# Nanobody mutations against a GFA family protein

Target, a GFA family protein from Sphingomonadales: MTIARHAHCRCGQLTATCFGAPVRVSACHCRACQRRTGGPFSAQARFPIDKVTIAGAFRVWERVAESGRHAWYRWCGECGGTIAYTNEGLDGLIAIPIGAFADDANDVELHP

Starting nanobody (VHH), numbered sequentially: EVQLVESGGGVVQPGGSLRLSCAASGSISGIYTKAWYRQAPGKQRELVALIPRSGEEYSADSVKGRFTISRVNAKDTVYLQMNSLRPEDTALYYCYMQRYLYTSFEQYWGQGTLVTVSS

Backbone model:
């Protein structure tokens, strides 16, 4: 049976529900990701976008990487937590920060 | 500009069945996923069932085996067949559609249709 994983922001109003296995789990150690997350790397799971739904209110922040490629971050305006982002060149995929799954029973399976 | 309209809600006895339907008021190209959410009084809105563009349906554990989502390809219509209804299924049910337009992620919500399960 297909596994459902539940992510949410710190305050809980912004949620993402993801069905099935991620296509990719990755970590990025670049300085931009370090500054953005406040940690030594960013960790994210990418899913087919049609297997993810998002509920709640979010703001969008657009970033342009050194490569010139765009990323669009959806984040909670109430608590600051990022719920999801999409990347130019990765059509059809959506990334969920692994930390947003912290309360999900299967979150350890996503650690890079 | 695009509106989702739900129908089929009502009052039903425990063990009964209802079929909800949802149609878009205009043409929506690029729809990737259709779904149903529900919200009971005092609770957060929760996903009930989802059908992606590929057609493989998913449902929440709380309704698995009882609710089935389906679609009709002709008119951007989505259905929720609800069987073996229980009092805890009482909620406002929302139609949801999302599309991937270029690099954006757009969401459409209906106004909701009320389902009440009581004797």
């Amino acid at each position: 049976m297909t596994i459902a994983r539940h992510a949410h922001c710190r305050c809980g109003q912004l949620t993402a529900t993801c069905f099935g296995a991620p296509v990719r789990v990755s970590a990025c150690h670049c300085r931009a990701c370090q500054r953005r997350t406040g940690g030594p790397f960013s960790a994210q799971a990418r899913f087919p976008i049609d297997k993810v739904t998002i509920a709640g209110a979010f703001r969008v922040w657009e970033r342009v990487a050194e490569s010139g490629r765009h990323a669009w971050y959806r984040w909670c305006g109430e608590c600051g937590g990022t719920i999801a982002y999409t990347n130019e060149g990765l059509d059809g995929l959506i990334a969920i920060p692994i930390g947003a799954f912290a309360d999900d029973a299967n979150d350890v399976e996503l650690h890079p | 500009e695009v509106q989702l309209v739900e129908s089929g809600g009502g009052v039903v006895q425990p063990g009964g069945s209802l079929r909800l339907s949802c149609a878009a008021s205009g043409s929506i190209s690029g729809i990737y996923t259709k779904a149903w959410y529900r919200q009971a009084p005092g609770k957060q809105r929760e996903l009930v069932a989802l059908i992606p563009r590929s057609g493989e349906e998913y449902s929440a554990d709380s309704v698995k085996g009882r609710f089935t989502i389906s679609r009709v390809n002709a008119k951007d219509t989505v259905y929720l067949q609800m069987n073996s209804l229980r009092p805890e299924d009482t909620a406002l049910y929302y139609c949801y559609m999302q599309r991937y337009l270029y690099t954006s992620f757009e969401q459409y919500w209906g106004q909701g249709t009320l389902v009440t399960v009581s004797s």

All structures and outcomes here are computed predictions, with no binding measured.

## Design 1: T33I+Y96D+Y100W+T103G

With T33I+Y96D+Y100W+T103G, engagement with the target likely fades relative to the parent, here the starting nanobody. The original residues meet target D50, T53, I49/D91 and W72, respectively. The variant cannot be placed reliably, so the cause is unresolved.

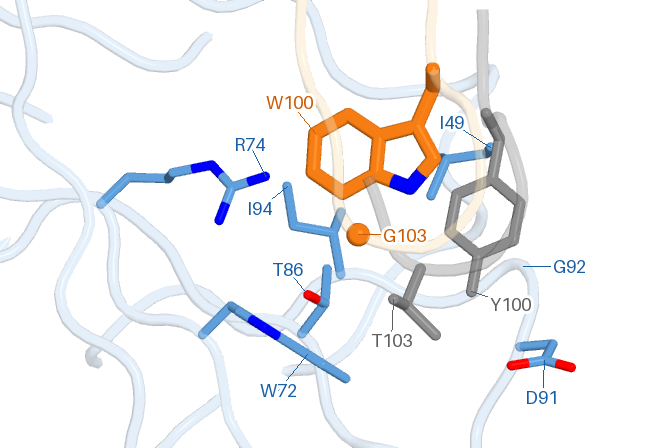
Y100W+T103G, old side chains gray and new orange, with target I49, W72 and D91 in blue. Here and below, any dashes link polar atoms that lie close in one sampled model; a bond that most other predictions lack is treated as absent in the text.

## Design 2: Y100F+F105N

Y100F+F105N loosens the predicted grip. In the parent's CDR3, Y100 touches target I49 and D91, while F105 lies against target I49, I54 and R74. No dependable pose emerges. Polar asparagine may suit the isoleucines poorly, though Y100F could contribute.

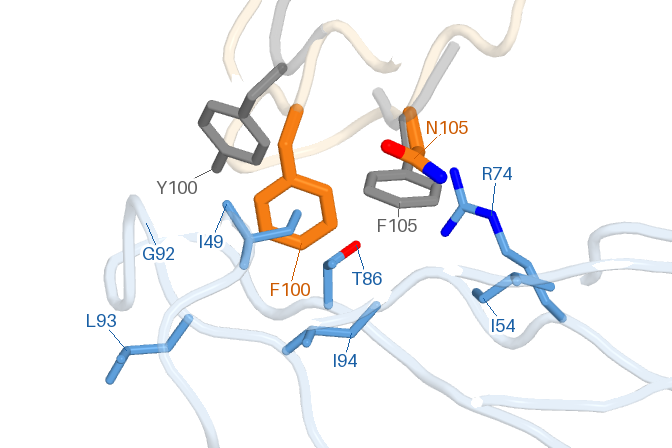
Y100F+F105N overlaid on the parent's pose, with target I49, I54 and R74.

## Design 3: Y32W+P52Y+Y58N+Y100L

Flag on Y32W+P52Y+Y58N+Y100L: a large predicted affinity loss. Binder positions 32 and 52 grow beside target D50, while the rings against target F19 (Y58) and I49 (Y100) disappear. With the pose uncertain, crowding and lost packing are only guesses.

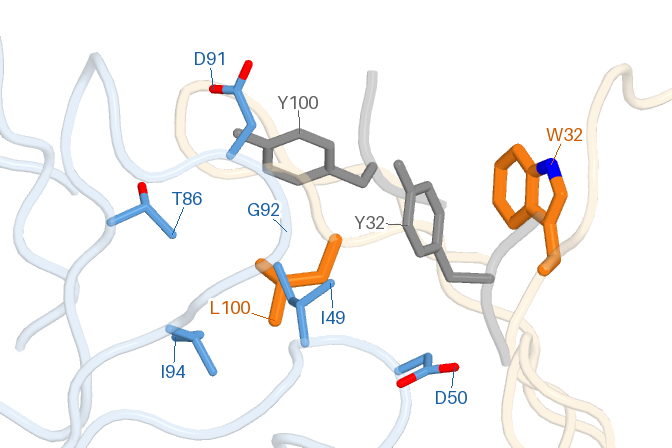
Y32W+Y100L overlaid on the parent's pose, with target I49, D50 and I94.

## Design 4: Y58F+S104R

The computed verdict on Y58F+S104R is inconsequential, and the parent stays. CDR2's F58 keeps contact with target T2 and F19 but loses the hydrogen bond to target K51. Binder position 104 stops grazing target R74. The hydroxyl looks dispensable, although a new hydrogen bond from binder Y102 to target E88 may compensate.

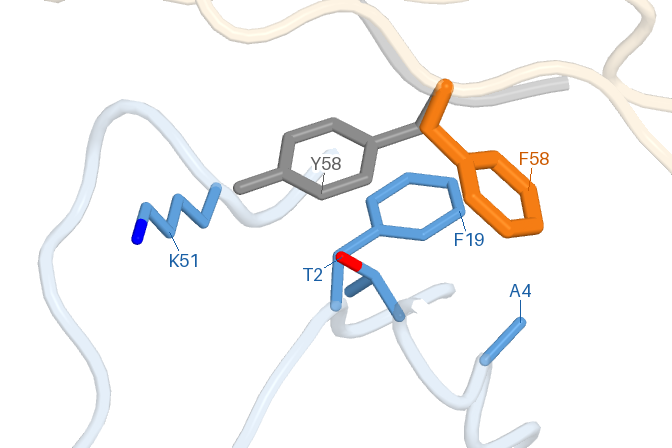
Y58F with target T2, F19 and K51.

## Design 5: Y58T

In the modelled complex, Y58T binds less favorably than the parent. It has no reliable pose. Since phenylalanine is tolerated, the ring's reach toward target T2 and F19 probably matters more than a hydroxyl.

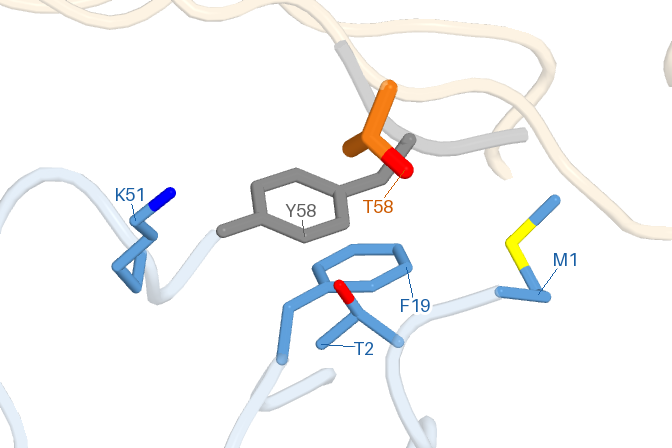
Y58T with target T2, F19 and K51.

## Design 6: Y32N+T33S

Predicted binding is greatly improved by Y32N+T33S, which becomes the parent. In CDR1, N32 still touches target D50, while S33 hydrogen-bonds to target T53 in place of the D50 backbone. CDR2 gains packing against target T17, F19 and D50, as framework Y37 and L47 give up contacts. Smaller side chains may let the loops settle closer, but neither mutation is isolated.

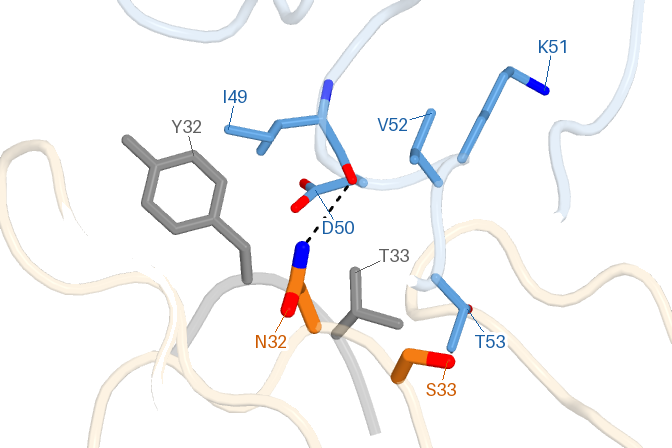
Y32N+T33S with target D50 and T53.

## Design 7: E56N+Q98Y

Engagement likely fades sharply with E56N+Q98Y. The parent's E56 forms a salt bridge with target K51, and its Q98 hydrogen-bonds to the backbone of target strand residues V52 and I54. Asparagine lacks the charge and tyrosine the amide, but there is no trustworthy pose to support either explanation.

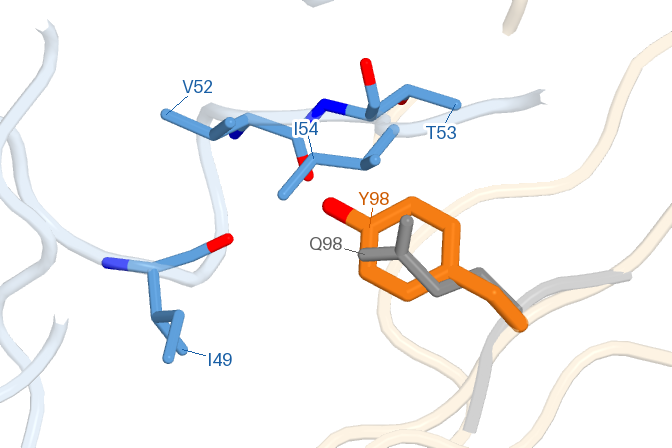
Q98Y overlaid on the parent's pose, with target V52, T53 and I54.

## Design 8: R53K+E56Q+Q98M+S104D

R53K+E56Q+Q98M+S104D greatly loosens the modelled grip. Binder positions 53 and 56 lose their salt bridges to target D50 and K51, and binder S54 releases the target D50 backbone. In CDR3, M98 touches target T53 and I54 without hydrogen bonding, and D104 makes no lasting contact. The combined polar losses plausibly explain the drop.

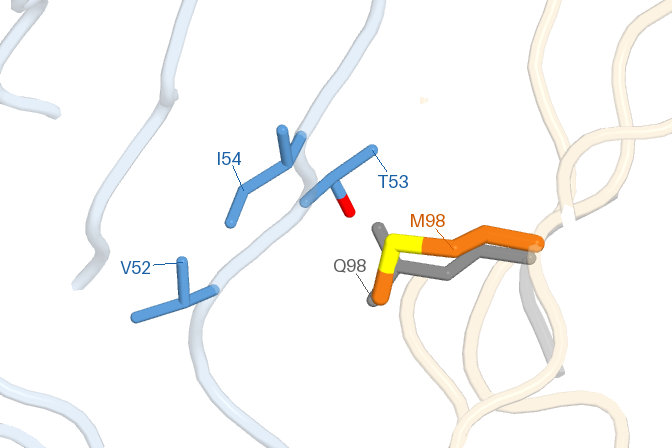
Q98M with target V52, T53 and I54.

## Design 9: E56Y+F105R

Flag on E56Y+F105R: a steep fall in expected affinity. The mutations remove the acid paired with target K51 and put a charge where a ring meets target I49, I54, R74 and I94. Both seem chemically unsuitable, though the variant's placement is uncertain.

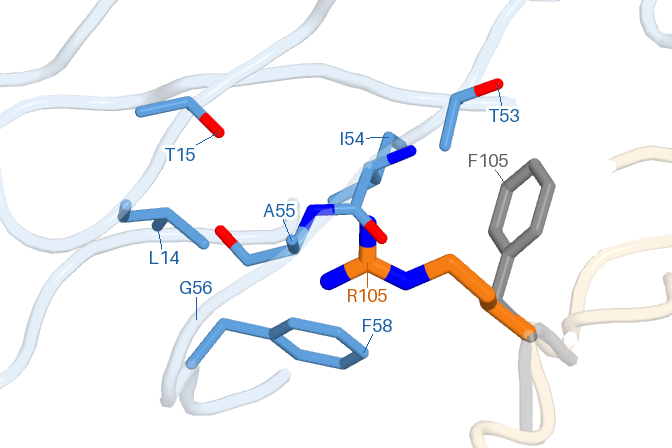
F105R overlaid on the parent's pose, with target I54, A55 and F58.

## Design 10: T103I

T103I is computed to be inconsequential and is not kept. Isoleucine preserves the packing against target W72 and the binder's backbone hydrogen bond to target R74, suggesting that threonine's hydroxyl is unnecessary.

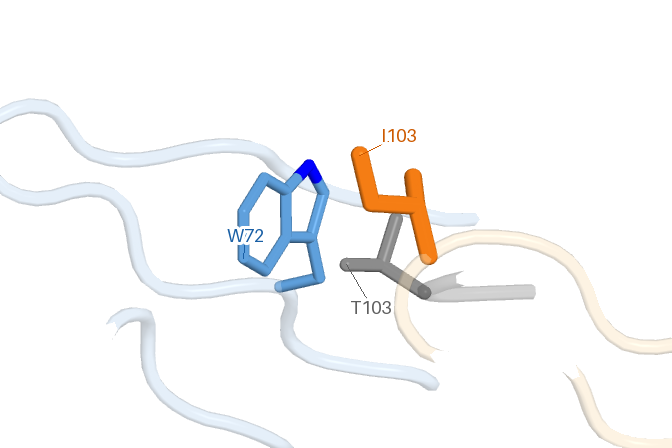
T103I with target W72.

## Design 11: L50S+T103V

L50S+T103V is modelled to bind less favorably than the parent. Binder V103 retains threonine's contacts. However, CDR2's L50 covers target T17, F19 and T53, whereas serine only brushes that phenylalanine. Lost hydrophobic packing is the likelier cause, alongside lost hydrogen bonds from binder S54 to target D50.

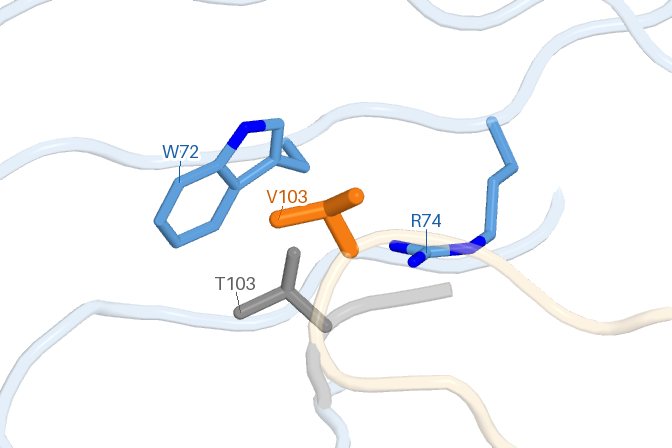
T103V with target W72 and R74.

## Design 12: R53T+Y96H

Predicted binding is severely impaired by R53T+Y96H. The binder's salt bridge to target D50 disappears with the arginine. Binder H96 still bonds to the target I54 backbone but lacks tyrosine's packing against target T53 and A55. Binder S33 also leaves target T53. Either mutation could be responsible.

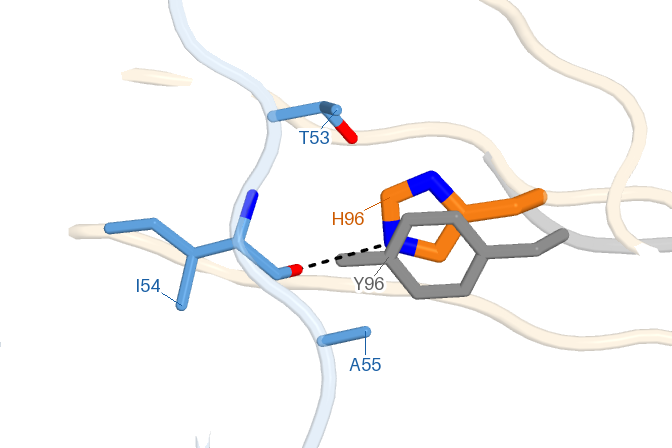
Y96H with target T53, I54 and A55.

## Design 13: S33L+L50F+P52G+Y100D

With S33L+L50F+P52G+Y100D, engagement likely weakens greatly. Binder L33 loses serine's hydrogen bond to target T53, G52 leaves target F19, and F50 trades target T17 and T53 for K51. CDR2 also loses polar links to target D50. A new salt bridge from binder D100 to target R74 apparently cannot compensate.

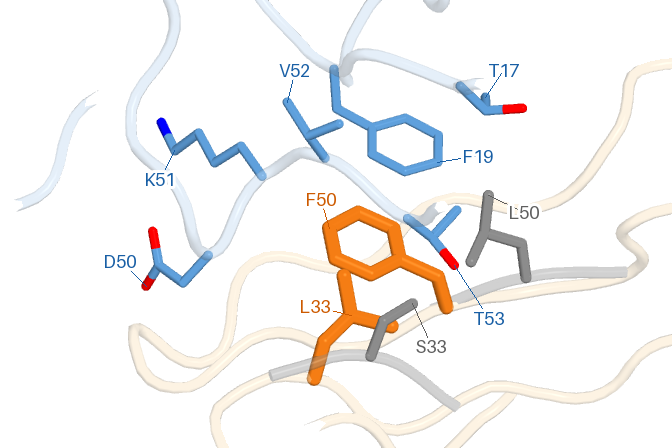
S33L+L50F with target F19, K51, V52 and T53.

## Design 14: N32A+L50F+Y58P+Y96F

The predicted grip slackens with N32A+L50F+Y58P+Y96F. Binder A32 leaves target D50, P58 keeps only target F19, and F96 loses the hydrogen bond to the target I54 backbone. Binder F50 spreads onto target D50 and K51, but the pose shifts, obscuring individual effects.

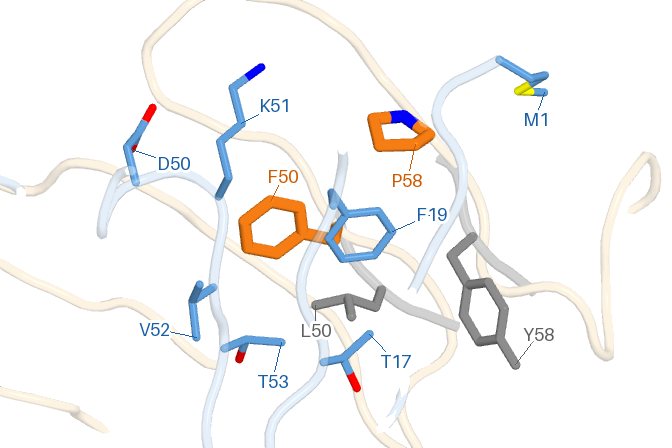
L50F+Y58P with target F19, D50, K51 and T53.

## Design 15: Y100L

Flag on Y100L: a predicted affinity gain, making this the parent. Leucine keeps contact with target I49 and adds target I94, while binder Y102 gains contacts with target W72 and T86. A compact aliphatic side chain probably fits these isoleucines better. Design 3 also contains Y100L, but its other mutations or different parent may mask the benefit.

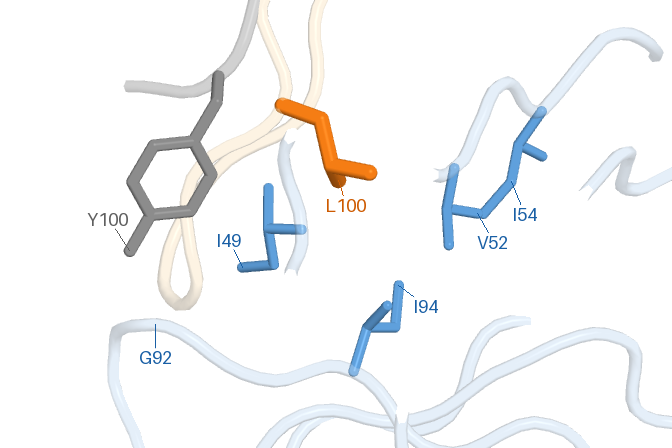
Y100L with target I49 and I94.

## Design 16: E56D+Q98E+L100D+Y102R

The computed verdict on E56D+Q98E+L100D+Y102R is strongly detrimental. Binder D56 keeps the salt bridge to target K51, and D100 and R102 add bridges to target R74 and D91. However, E98 loses the target V52 backbone bond, D100 leaves target I94, and binder R53 loses its bridge to target D50. Burying acids may cost more than the new pairs return.

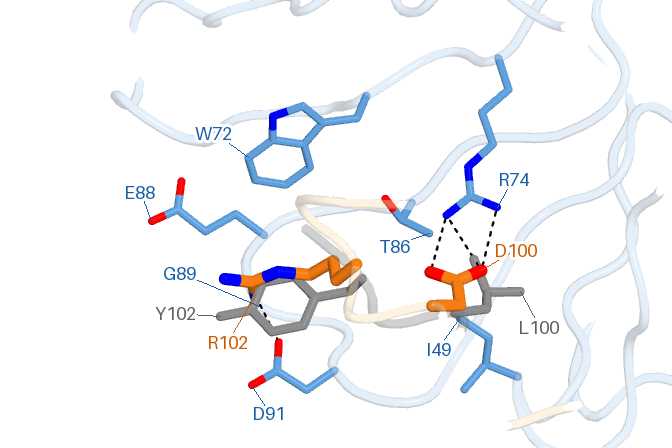
L100D+Y102R with target I49, W72, R74 and D91.

## Design 17: N32T+Y96A

In the modelled complex, N32T+Y96A binds far less favorably than the parent. Binder T32 only skims target D50, while A96 loses both the target I54 backbone bond and the packing against target A55. Binder Q98 also releases target V52. Removing tyrosine may undermine the hold on this strand, though N32T could contribute.

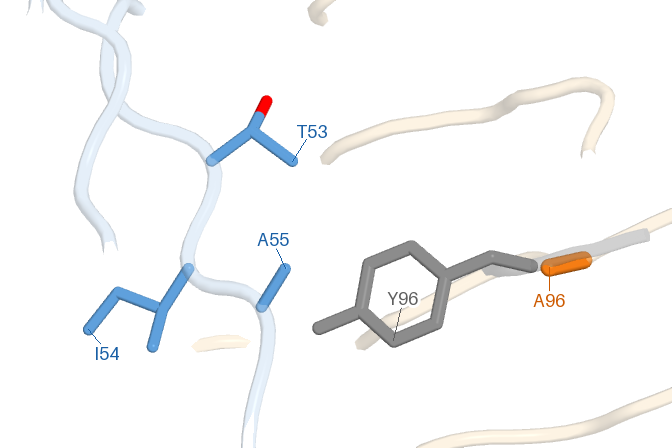
Y96A with target T53, I54 and A55.

## Design 18: P52I+E57I+T103I+S104E

Expected binding is improved by P52I+E57I+T103I+S104E, and these mutations are kept. Binder I52 adds target K51 to its F19 contact. Binder I103 extends from target W72 to I49 and T86, and its backbone bonds to target R74. Binder I57 merely grazes target F19, and E104 has no stable partner. Broader packing may outweigh the lost salt bridge to target D50, but T103I alone is neutral in an earlier parent, so no single mutation earns the credit.

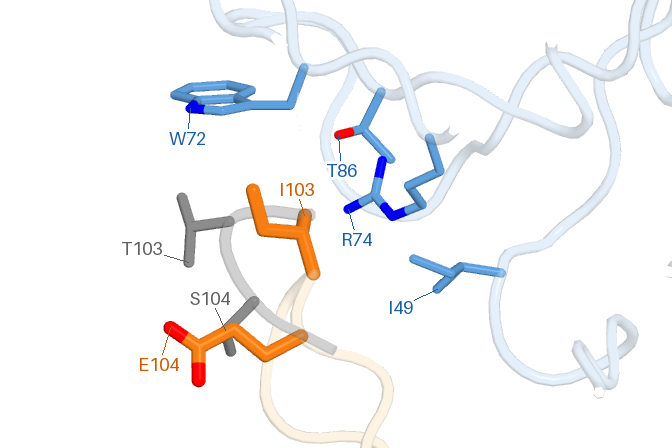
T103I+S104E with target I49, W72, R74 and T86.

## Y32N+T33S+P52I+E57I+Y100L+T103I+S104E

Design 18 is the best overall, carrying forward the mutations of designs 6 and 15. It is predicted to bind far better than the starting nanobody, with a confidently modelled interface.

Final sequence: EVQLVESGGGVVQPGGSLRLSCAASGSISGINSKAWYRQAPGKQRELVALIIRSGEIYSADSVKGRFTISRVNAKDTVYLQMNSLRPEDTALYYCYMQRLLYIEFEQYWGQGTLVTVSS

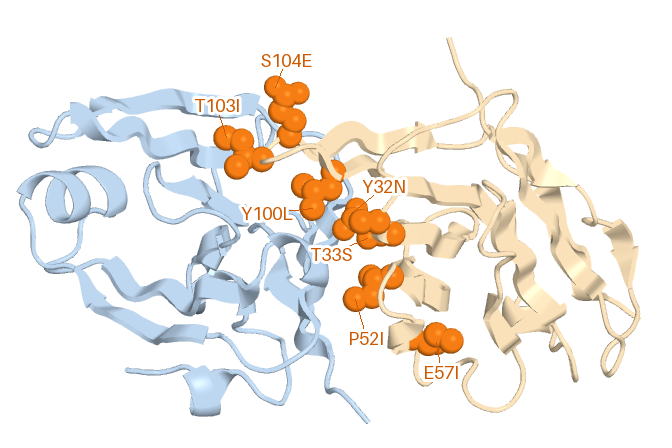
The final complex, target pale blue and binder pale orange, with side chains that differ from the start as orange spheres.

## What this target wants from a binder

The predictions favor hydrogen bonds along target strand V52–A55. Binder Y96 and Q98 offer a hydroxyl and an amide to its backbone, while small, polar S33 meets target T53. Binder Y37, Q107 and W109 surround target A55.

They also favor hydrophobic packing at two patches. Target F19 takes aliphatic binder L50 and I52 and an aromatic ring at 58, with an acid at binder 56 pairing with nearby target K51. The patch around target I49, W72 and I94 takes binder L100, I103 and F105.

Designs fare worse in the predictions when they lose the ring at binder 58, replace L50, Y96 or Q98, put aspartate at 100, or make 105 polar or charged. Of these, only the change at 58 is tested alone. Added salt bridges do not rescue designs that give up packing and backbone hydrogen bonds.